The binder covers a mostly helical surface of a bacterial hemerythrin-like domain-containing protein. Acidic side chains cluster toward one end of this surface, small and nonpolar ones lie in the middle, and a mix of polar and charged ones occupies the other end. The binder is a 68-residue miniprotein that lays two helices against it.

Target sequence: MKVAGELLILTREHHSALSLANKCLNAVKANNEVEIQTLCAKISQNFKMDYSEHFDTEESTIFTFLSEKSDDLAQLCAQLTLEHQQLYKISSELANQPESLEKFGKLLKSHARLENRELFPNIDLLSAPQRRQILNSSAKHGSATIYE

Starting binder sequence: NSGFTPAQQILSREIDRALKRLAPVLLGAHRELRRLKKAGASEDAINRVLRQIRETRAAMRRVVALAQ

Predicted structure:
């Protein structure tokens, strides 16, 4: 499926999130204690800064806009907003709770996939001005590629 | 586990509970926005619900910030 132009930046940032999630899950699978501690330290220090613009854009634009379209989308967007805060919370705890690295990786992976597969295909329900707001907000993002 | 004090463990659990209570509030605000727009409600009524959505999201962020 081709990604709508207004979603290209968010989709690229999802690729970075999926790469990070896979690094977390691979380190846990391998029982690589050094990599687990390295990832926990970096994520606890950087995740909120690196992803806040991405999450803020989604919450203020596409989540708000698509929540108007159906009750199913309103439920999905509320779930995704909750997951944003759960990711922030778990990430902040990782330096002191490295056993949560697997939970973080699984949630980040399922979250990004849920948006790509269930949310973003609904972009055609939005008006041109709404789609432009998504593009304009995401175009202001700084680099969130530190974990690629 | 190893790095958390009992007080930090309690706070961590209370943050989870607070987030789970705020999510239905956010969903309710989205449902209200949809209802008002379908009903052709005034711009003022729509803007009040949009503010509620923003304030609920901000409340969720403040709850997570308590872990700092």
């Amino acid at each position: 499926m081709k990604v709508a132009g207004e979603l290209l930046i968010l989709t690229r940032e999802h690729h970075s999130a999926l790469s990070l999630a896979n690094k977390c899950l691979n380190a846990v699978k391998a029982n690589n204690e050094v990599e687990i501690q390295t990832l926990c330290a970096k994520i606890s220090q950087n995740f909120k800064m690196d992803y806040s613009e991405h999450f803020d854009t989604e919450e203020s634009t596409i989540f708000t806009f698509l929540s108007e379209k159906s009750d199913d989308l309103a439920q999905l967007c509320a779930q995704l907003t909750l997951e944003h805060q759960q990711l922030y919370k778990i990430s902040s705890e990782l330096a002191n709770q490295p056993e949560s690295l697997e939970k973080f990786g699984k949630l980040l992976k399922s979250h990004a996939r849920l948006e790509n597969r269930e949310l973003f295909p609904n972009i055609d329900l939005l008006s041109a001005p709404q789609r432009r707001q998504i593009l304009n907000s995401s175009a202001k993002h700084g680099s969130a590629t530190i974990y690629e | 586990n190893s790095g958390f004090t009992p007080a930090q463990q309690i706070l961590s659990r209370e943050i989870d509970r607070a987030l789970k209570r705020l999510a239905p509030v956010l969903l309710g605000a989205h449902r209200e926005l949809r209802r008002l727009k379908k009903a052709g409600a005034s711009e003022d009524a729509i803007n009040r619900v949009l503010r509620q959505i923003r304030e609920t999201r901000a409340a969720m962020r403040r709850v997570v910030a308590l872990a700092q």

All structures and binding outcomes here come from computation, not experiment. Each variant makes one substitution in the template, meaning the best binder so far, and is compared with it.

## Variant 1: Ser2Asn

Swapped into the template, Ser2Asn leaves predicted binding about the same. In the binder's N-terminal loop, serine only grazes target Asn96, and asparagine makes similarly light contact with target Asn96 and Glu99. Binder Met60 also stops packing against target Thr81, at no evident cost. The starting design remains the template.

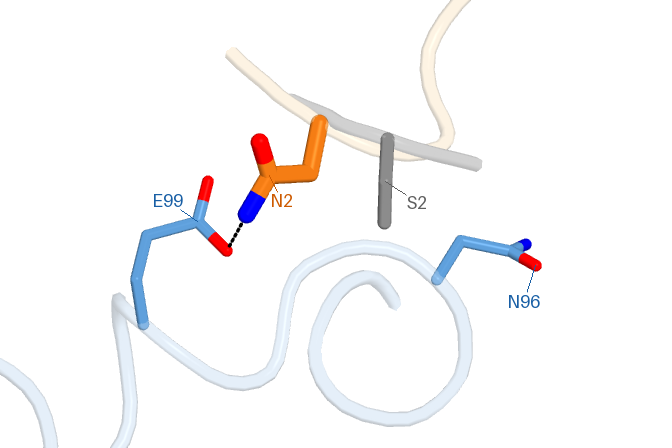
Ser2Asn near target Asn96 and Glu99, with the old side chain in gray, the new one in orange and target residues in blue. Dashes in these pictures mark polar contacts in a single prediction; some don't hold up in repeat predictions, and the text doesn't count them.

## Variant 2: Leu19Thr

Consider Leu19Thr: relative to the template, predicted affinity drops sharply. Leucine, in the binder's first helix, rests against target Gln85, whereas the threonine variant has no reliably modelled bound position. Threonine is shorter, more polar and less suited to a helix, so it plausibly cannot supply the same packing. Leu19 stays.

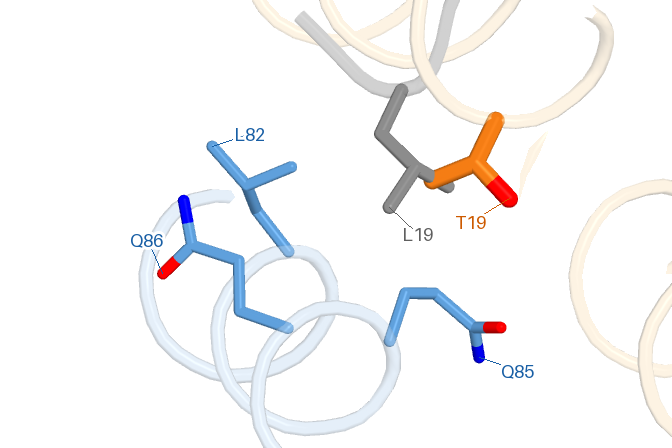
Leu19Thr beside target Leu82, Gln85 and Gln86.

## Variant 3: Phe4His

Binding after Phe4His is predicted to be weaker. The binder's loop phenylalanine lies against target Glu93, Asn96 and Gln97. Histidine keeps Glu93 and Gln97 and hydrogen-bonds to the latter, but no longer packs on Asn96. Nearby, binder Ser12 loses a backbone hydrogen bond to target Lys89, while binder Asp16 gains packing there. These mixed changes give no clear cause, and Phe4 is retained.

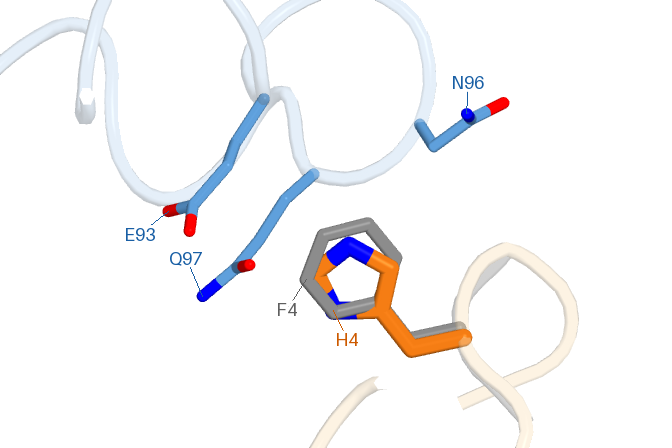
Phe4His with target Glu93, Asn96 and Gln97.

## Variant 4: Phe4Trp

After Phe4Trp, the binder is expected to bind much as before. The larger ring covers target Glu93 and Gln97 but not Asn96, which also loses its backbone hydrogen bond with binder Gly3. Those Asn96 contacts therefore seem dispensable, and the extra bulk brings no advantage. The template is unchanged.

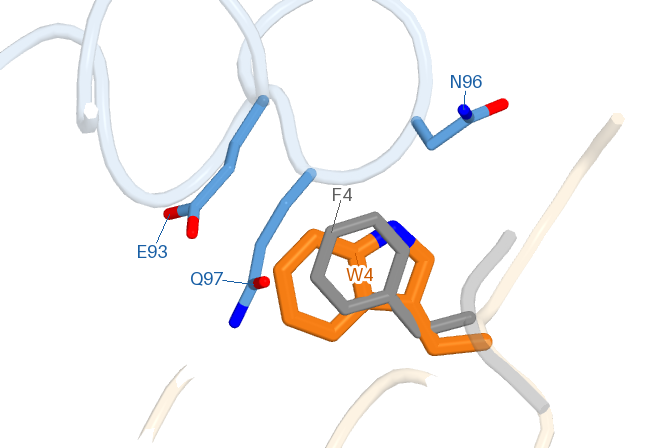
Phe4Trp with target Glu93, Asn96 and Gln97.

## Variant 5: Arg57Ala

Arg57Ala should come out behind the template, according to the prediction. From the binder's second helix, arginine forms a salt bridge with target Glu59, hydrogen-bonds to that residue's backbone and to target Thr64, and packs on target Glu59 and Thr81. Alanine merely brushes those last two.

Binder Met60 and Leu27 also lose some packing, and new contacts from binder Leu26 and His30 do not compensate. A long, positive side chain appears to suit this acidic site, so Arg57 is kept.

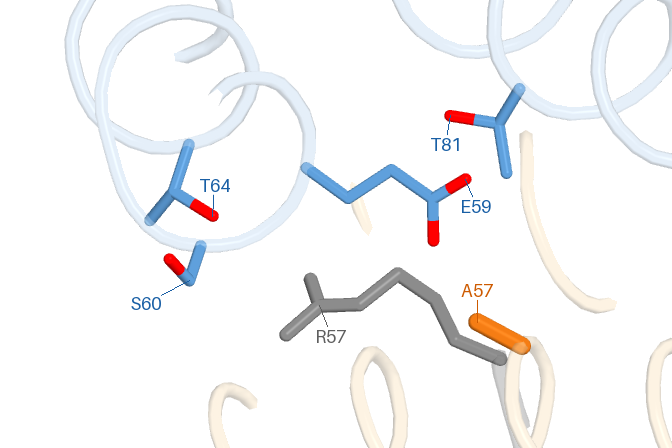
Arg57Ala among target Glu59, Ser60, Thr64 and Thr81.

## Variant 6: Val64Ala

Introduced into the template, Val64Ala boosts predicted binding. Valine, in the binder's second helix, touches target Gln85, Tyr88 and Lys89. Alanine reaches only Gln85, but binder Ala67, one turn along, now packs against target Lys89 and Glu93. The smaller, helix-friendly residue may let the end of this helix settle closer, so a substitution can help even while giving up contacts of its own. This variant becomes the template.

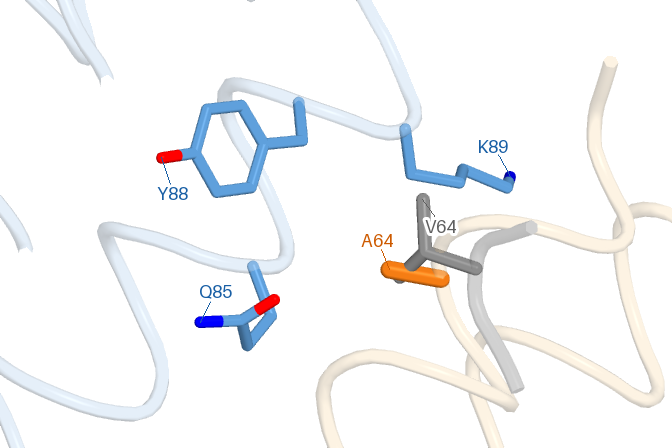
Val64Ala facing target Gln85, Tyr88 and Lys89.

## Variant 7: Ala23Gly

With Ala23Gly, computed affinity is lower than that of the new template. Alanine's methyl group, in the binder's first helix, packs on target Leu82. Glycine gives this up and only skims target Ala78, although binder Leu27 gains packing there. Losing a nonpolar contact and making the helix more flexible could both contribute. Ala23 stays.

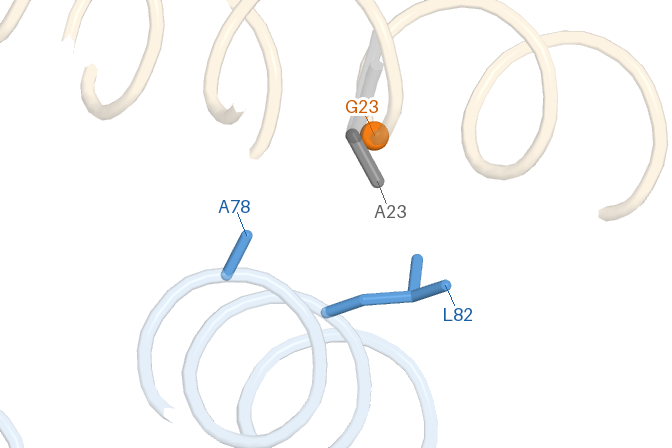
Ala23Gly opposite target Ala78 and Leu82.

## Variant 8: Leu33Ala

Modelled binding after Leu33Ala is essentially the same. Leucine, late in the binder's first helix, leans on target Glu68, while alanine makes no lasting contact with the target. Nonpolar packing against this charged side chain apparently contributes little. With nothing gained, the template keeps Leu33.

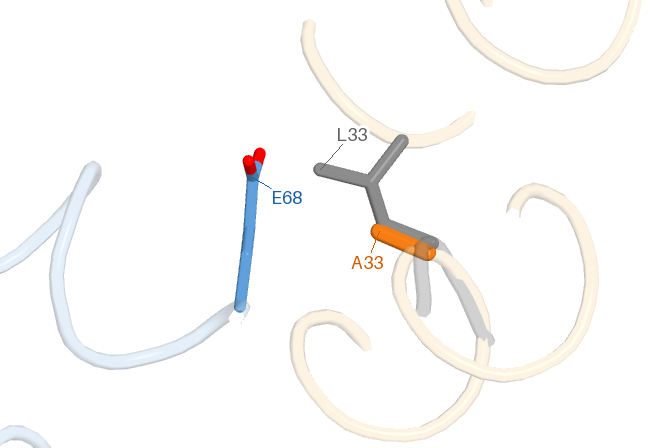
Leu33Ala near target Glu68.

## Variant 9: Ser12Ala

After Ser12Ala, the binder is predicted to bind more loosely. Serine, in the first helix, hydrogen-bonds to target Lys89 and Glu93, with a further backbone bond to Lys89. Alanine has no hydroxyl and barely meets either residue. Binder Ala67 also loses its packing on target Glu93, while binder Asp16 gains some on target Lys89. The hydroxyl seems valuable as a link to this charged pair, and Ser12 is retained.

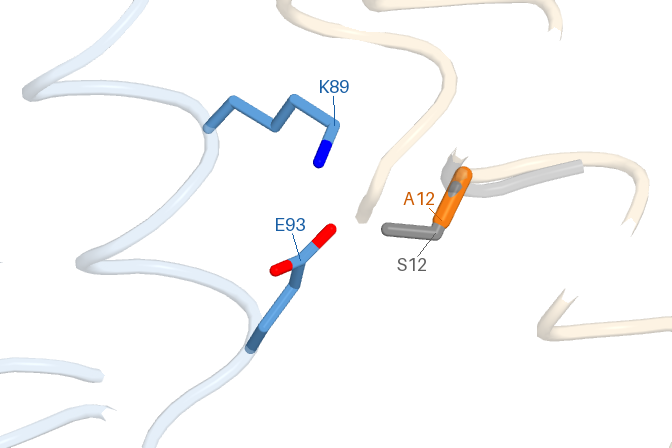
Ser12Ala with target Lys89 and Glu93.

## Variant 10: Asp16Ile

If Asp16Ile is tested, it is expected to fall far behind the template. Aspartate, one turn beyond Ser12 in the binder's first helix, forms a salt bridge with target Lys89. With isoleucine, no trustworthy complex emerges, so its contacts cannot be read. A reasonable inference is that the lysine needs a charged partner, which a branched hydrocarbon cannot provide. Asp16 stays.

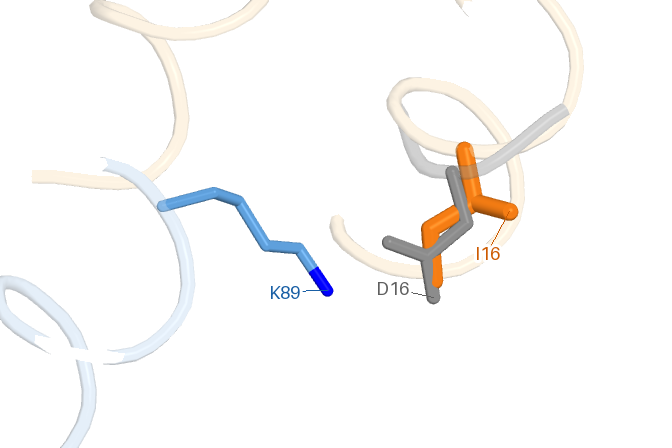
Asp16Ile near target Lys89, with the variant overlaid on the template's pose.

## Variant 11: Leu33Asp

Placed in the template, Leu33Asp severely impairs predicted binding. Where the binder's leucine packed on target Glu68, aspartate sets one negative charge close to another. Added packing between binder Leu27 and target Ala78 does not offset this. Since alanine is tolerated here, repulsion explains the result better than the loss of leucine does. The substitution is dropped.

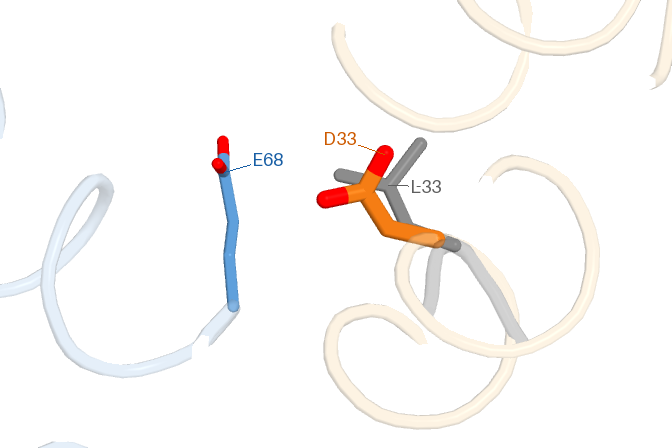
Leu33Asp next to target Glu68.

## Variant 12: Leu19Tyr

Consider Leu19Tyr, which greatly lowers predicted affinity relative to the template. Leucine's packing on target Gln85 gives way to an uncertain binding arrangement, as it does with threonine. Both a smaller and a larger hydroxyl-bearing residue fare badly, suggesting that this first-helix position needs a nonpolar side chain of about leucine's size and shape. Leu19 is kept.

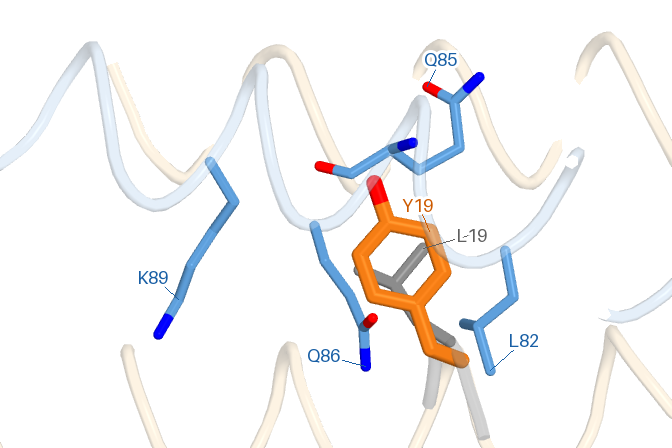
Leu19Tyr overlaid on the template's pose, with target Leu82, Gln85, Gln86 and Lys89.

## Variant 13: Phe4Met

Binding after Phe4Met is computed to be about equal to the template's. Methionine reproduces phenylalanine's packing on target Glu93, Asn96 and Gln97, so this binder loop position does not appear to need an aromatic ring. The template stays as it is.

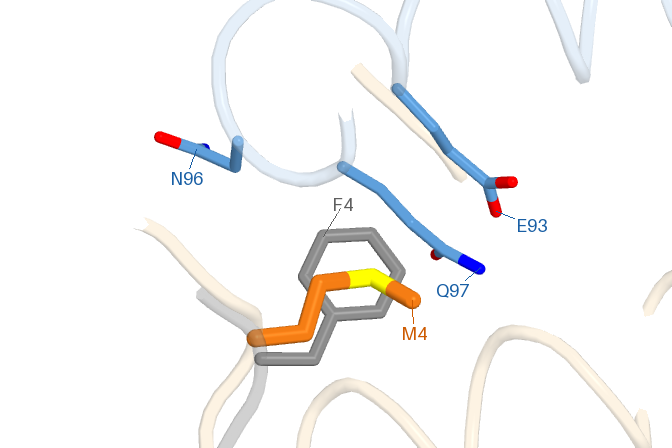
Phe4Met with target Glu93, Asn96 and Gln97.

## Variant 14: Ala65Val

After Ala65Val, the binder is expected to hold the target less tightly. Alanine, in the second helix, scarcely reaches target Lys48, and valine packs against it. Binder Asp16 and Gln68 also gain packing, on target Lys89 and Ser92 respectively.

However, binder Lys37 loses its packing on target Glu68, and binder Ala67 loses the contacts with target Lys89 and Glu93 that came with Val64Ala. The added bulk may shift the helix out of its favorable position. Ala65 is retained.

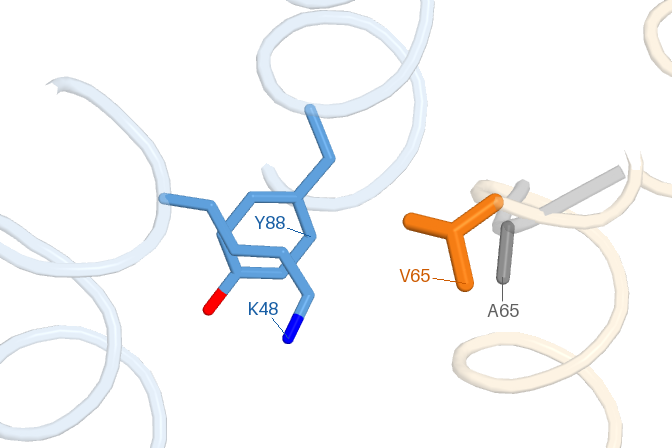
Ala65Val near target Lys48 and Tyr88.

## Variant 15: Leu26Asp

The prediction puts Leu26Asp behind the template. Leucine, in the binder's first helix, packs on target Thr81, while aspartate makes only glancing contact with target Ala78 and Thr81. Binder Leu27 gains packing on that same alanine, but the substitution probably both removes useful nonpolar surface and leaves a charge without a partner. Leu26 stays.

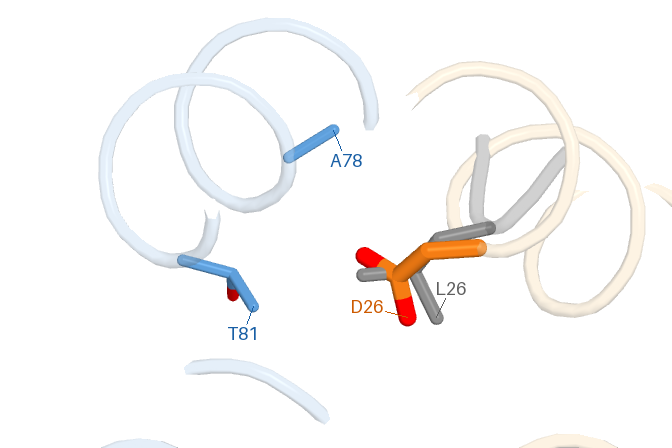
Leu26Asp opposite target Ala78 and Thr81.

## Variant 16: Phe4Ser

Swapped into the template, Phe4Ser makes no real difference to predicted binding. Serine gives up packing on target Glu93 and Asn96, keeps target Gln97, and forms a backbone hydrogen bond with Asn96. This binder position thus accepts small polar as well as large nonpolar residues, which leaves the histidine result unexplained by size or polarity. Phe4 remains.

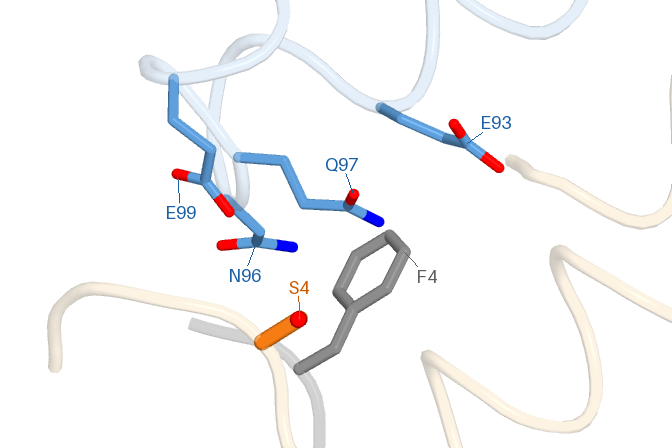
Phe4Ser with target Glu93, Asn96, Gln97 and Glu99.

## Variant 17: His30Tyr

Consider His30Tyr: relative to the template, predicted affinity rises. Histidine, in the binder's first helix, packs only on target Ser67. Tyrosine keeps that contact and extends over target Ala74, Cys77 and Ala78, whose small side chains plausibly leave room for a larger ring.

Binder Leu27 also gains packing on target Ala78. Binder Arg57 gains a salt bridge with target Glu59 while losing hydrogen bonds to that residue's backbone and to target Thr64. The broader nonpolar contact is the likeliest source of the improvement, and the substitution is carried forward.

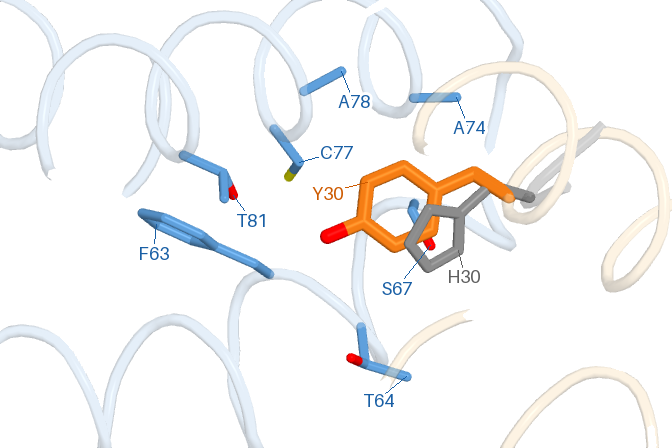
His30Tyr among target Phe63, Thr64, Ser67, Ala74, Cys77, Ala78 and Thr81.

## The resulting design and what the target favors

The best design overall carries His30Tyr/Val64Ala. It is predicted to bind far better than the starting design, and its interface is modelled with confidence.

Final binder sequence: NSGFTPAQQILSREIDRALKRLAPVLLGAYRELRRLKKAGASEDAINRVLRQIRETRAAMRRVAALAQ

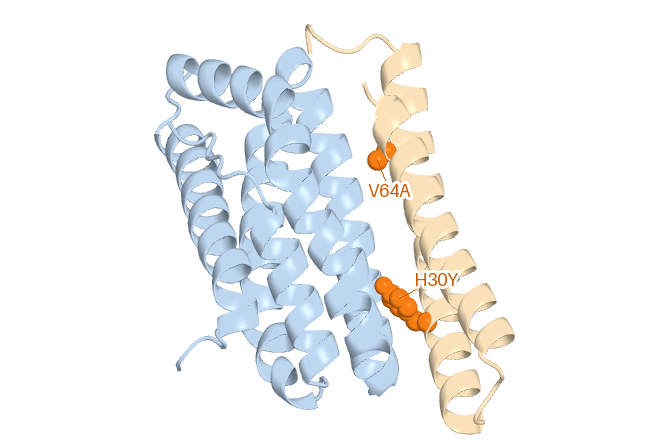
The final complex, with the target in pale blue, the binder in pale orange and the His30Tyr/Val64Ala side chains as orange spheres.

The predictions favor a nonpolar stripe along the binder's first helix: Leu19 against target Gln85, Ala23 against target Leu82, Leu26 against target Thr81, and Tyr30 across target Ser67, Ala74, Cys77 and Ala78. In the second helix they favor alanine over valine at positions 64 and 65, apparently because it lets binder Ala67 meet target Lys89 and Glu93.

Around this packing, the predictions favor matched polar partners: binder Asp16 for target Lys89, the binder's Ser12 hydroxyl for target Lys89 and Glu93, and binder Arg57 for target Glu59. Binder Arg31, Lys37 and Arg61 also form modelled salt bridges, with target Asp71, Glu68 and Glu59 respectively, though no variant tests their worth.

The N-terminal loop is mostly tolerant, histidine at position 4 excepted, and position 33 can do without its leucine. Above all, the predictions argue against removing the charge at binder position 16, replacing Leu19 with threonine or tyrosine, and placing a negative charge beside target Glu68. Aspartate or glycine within the nonpolar stripe is also best avoided.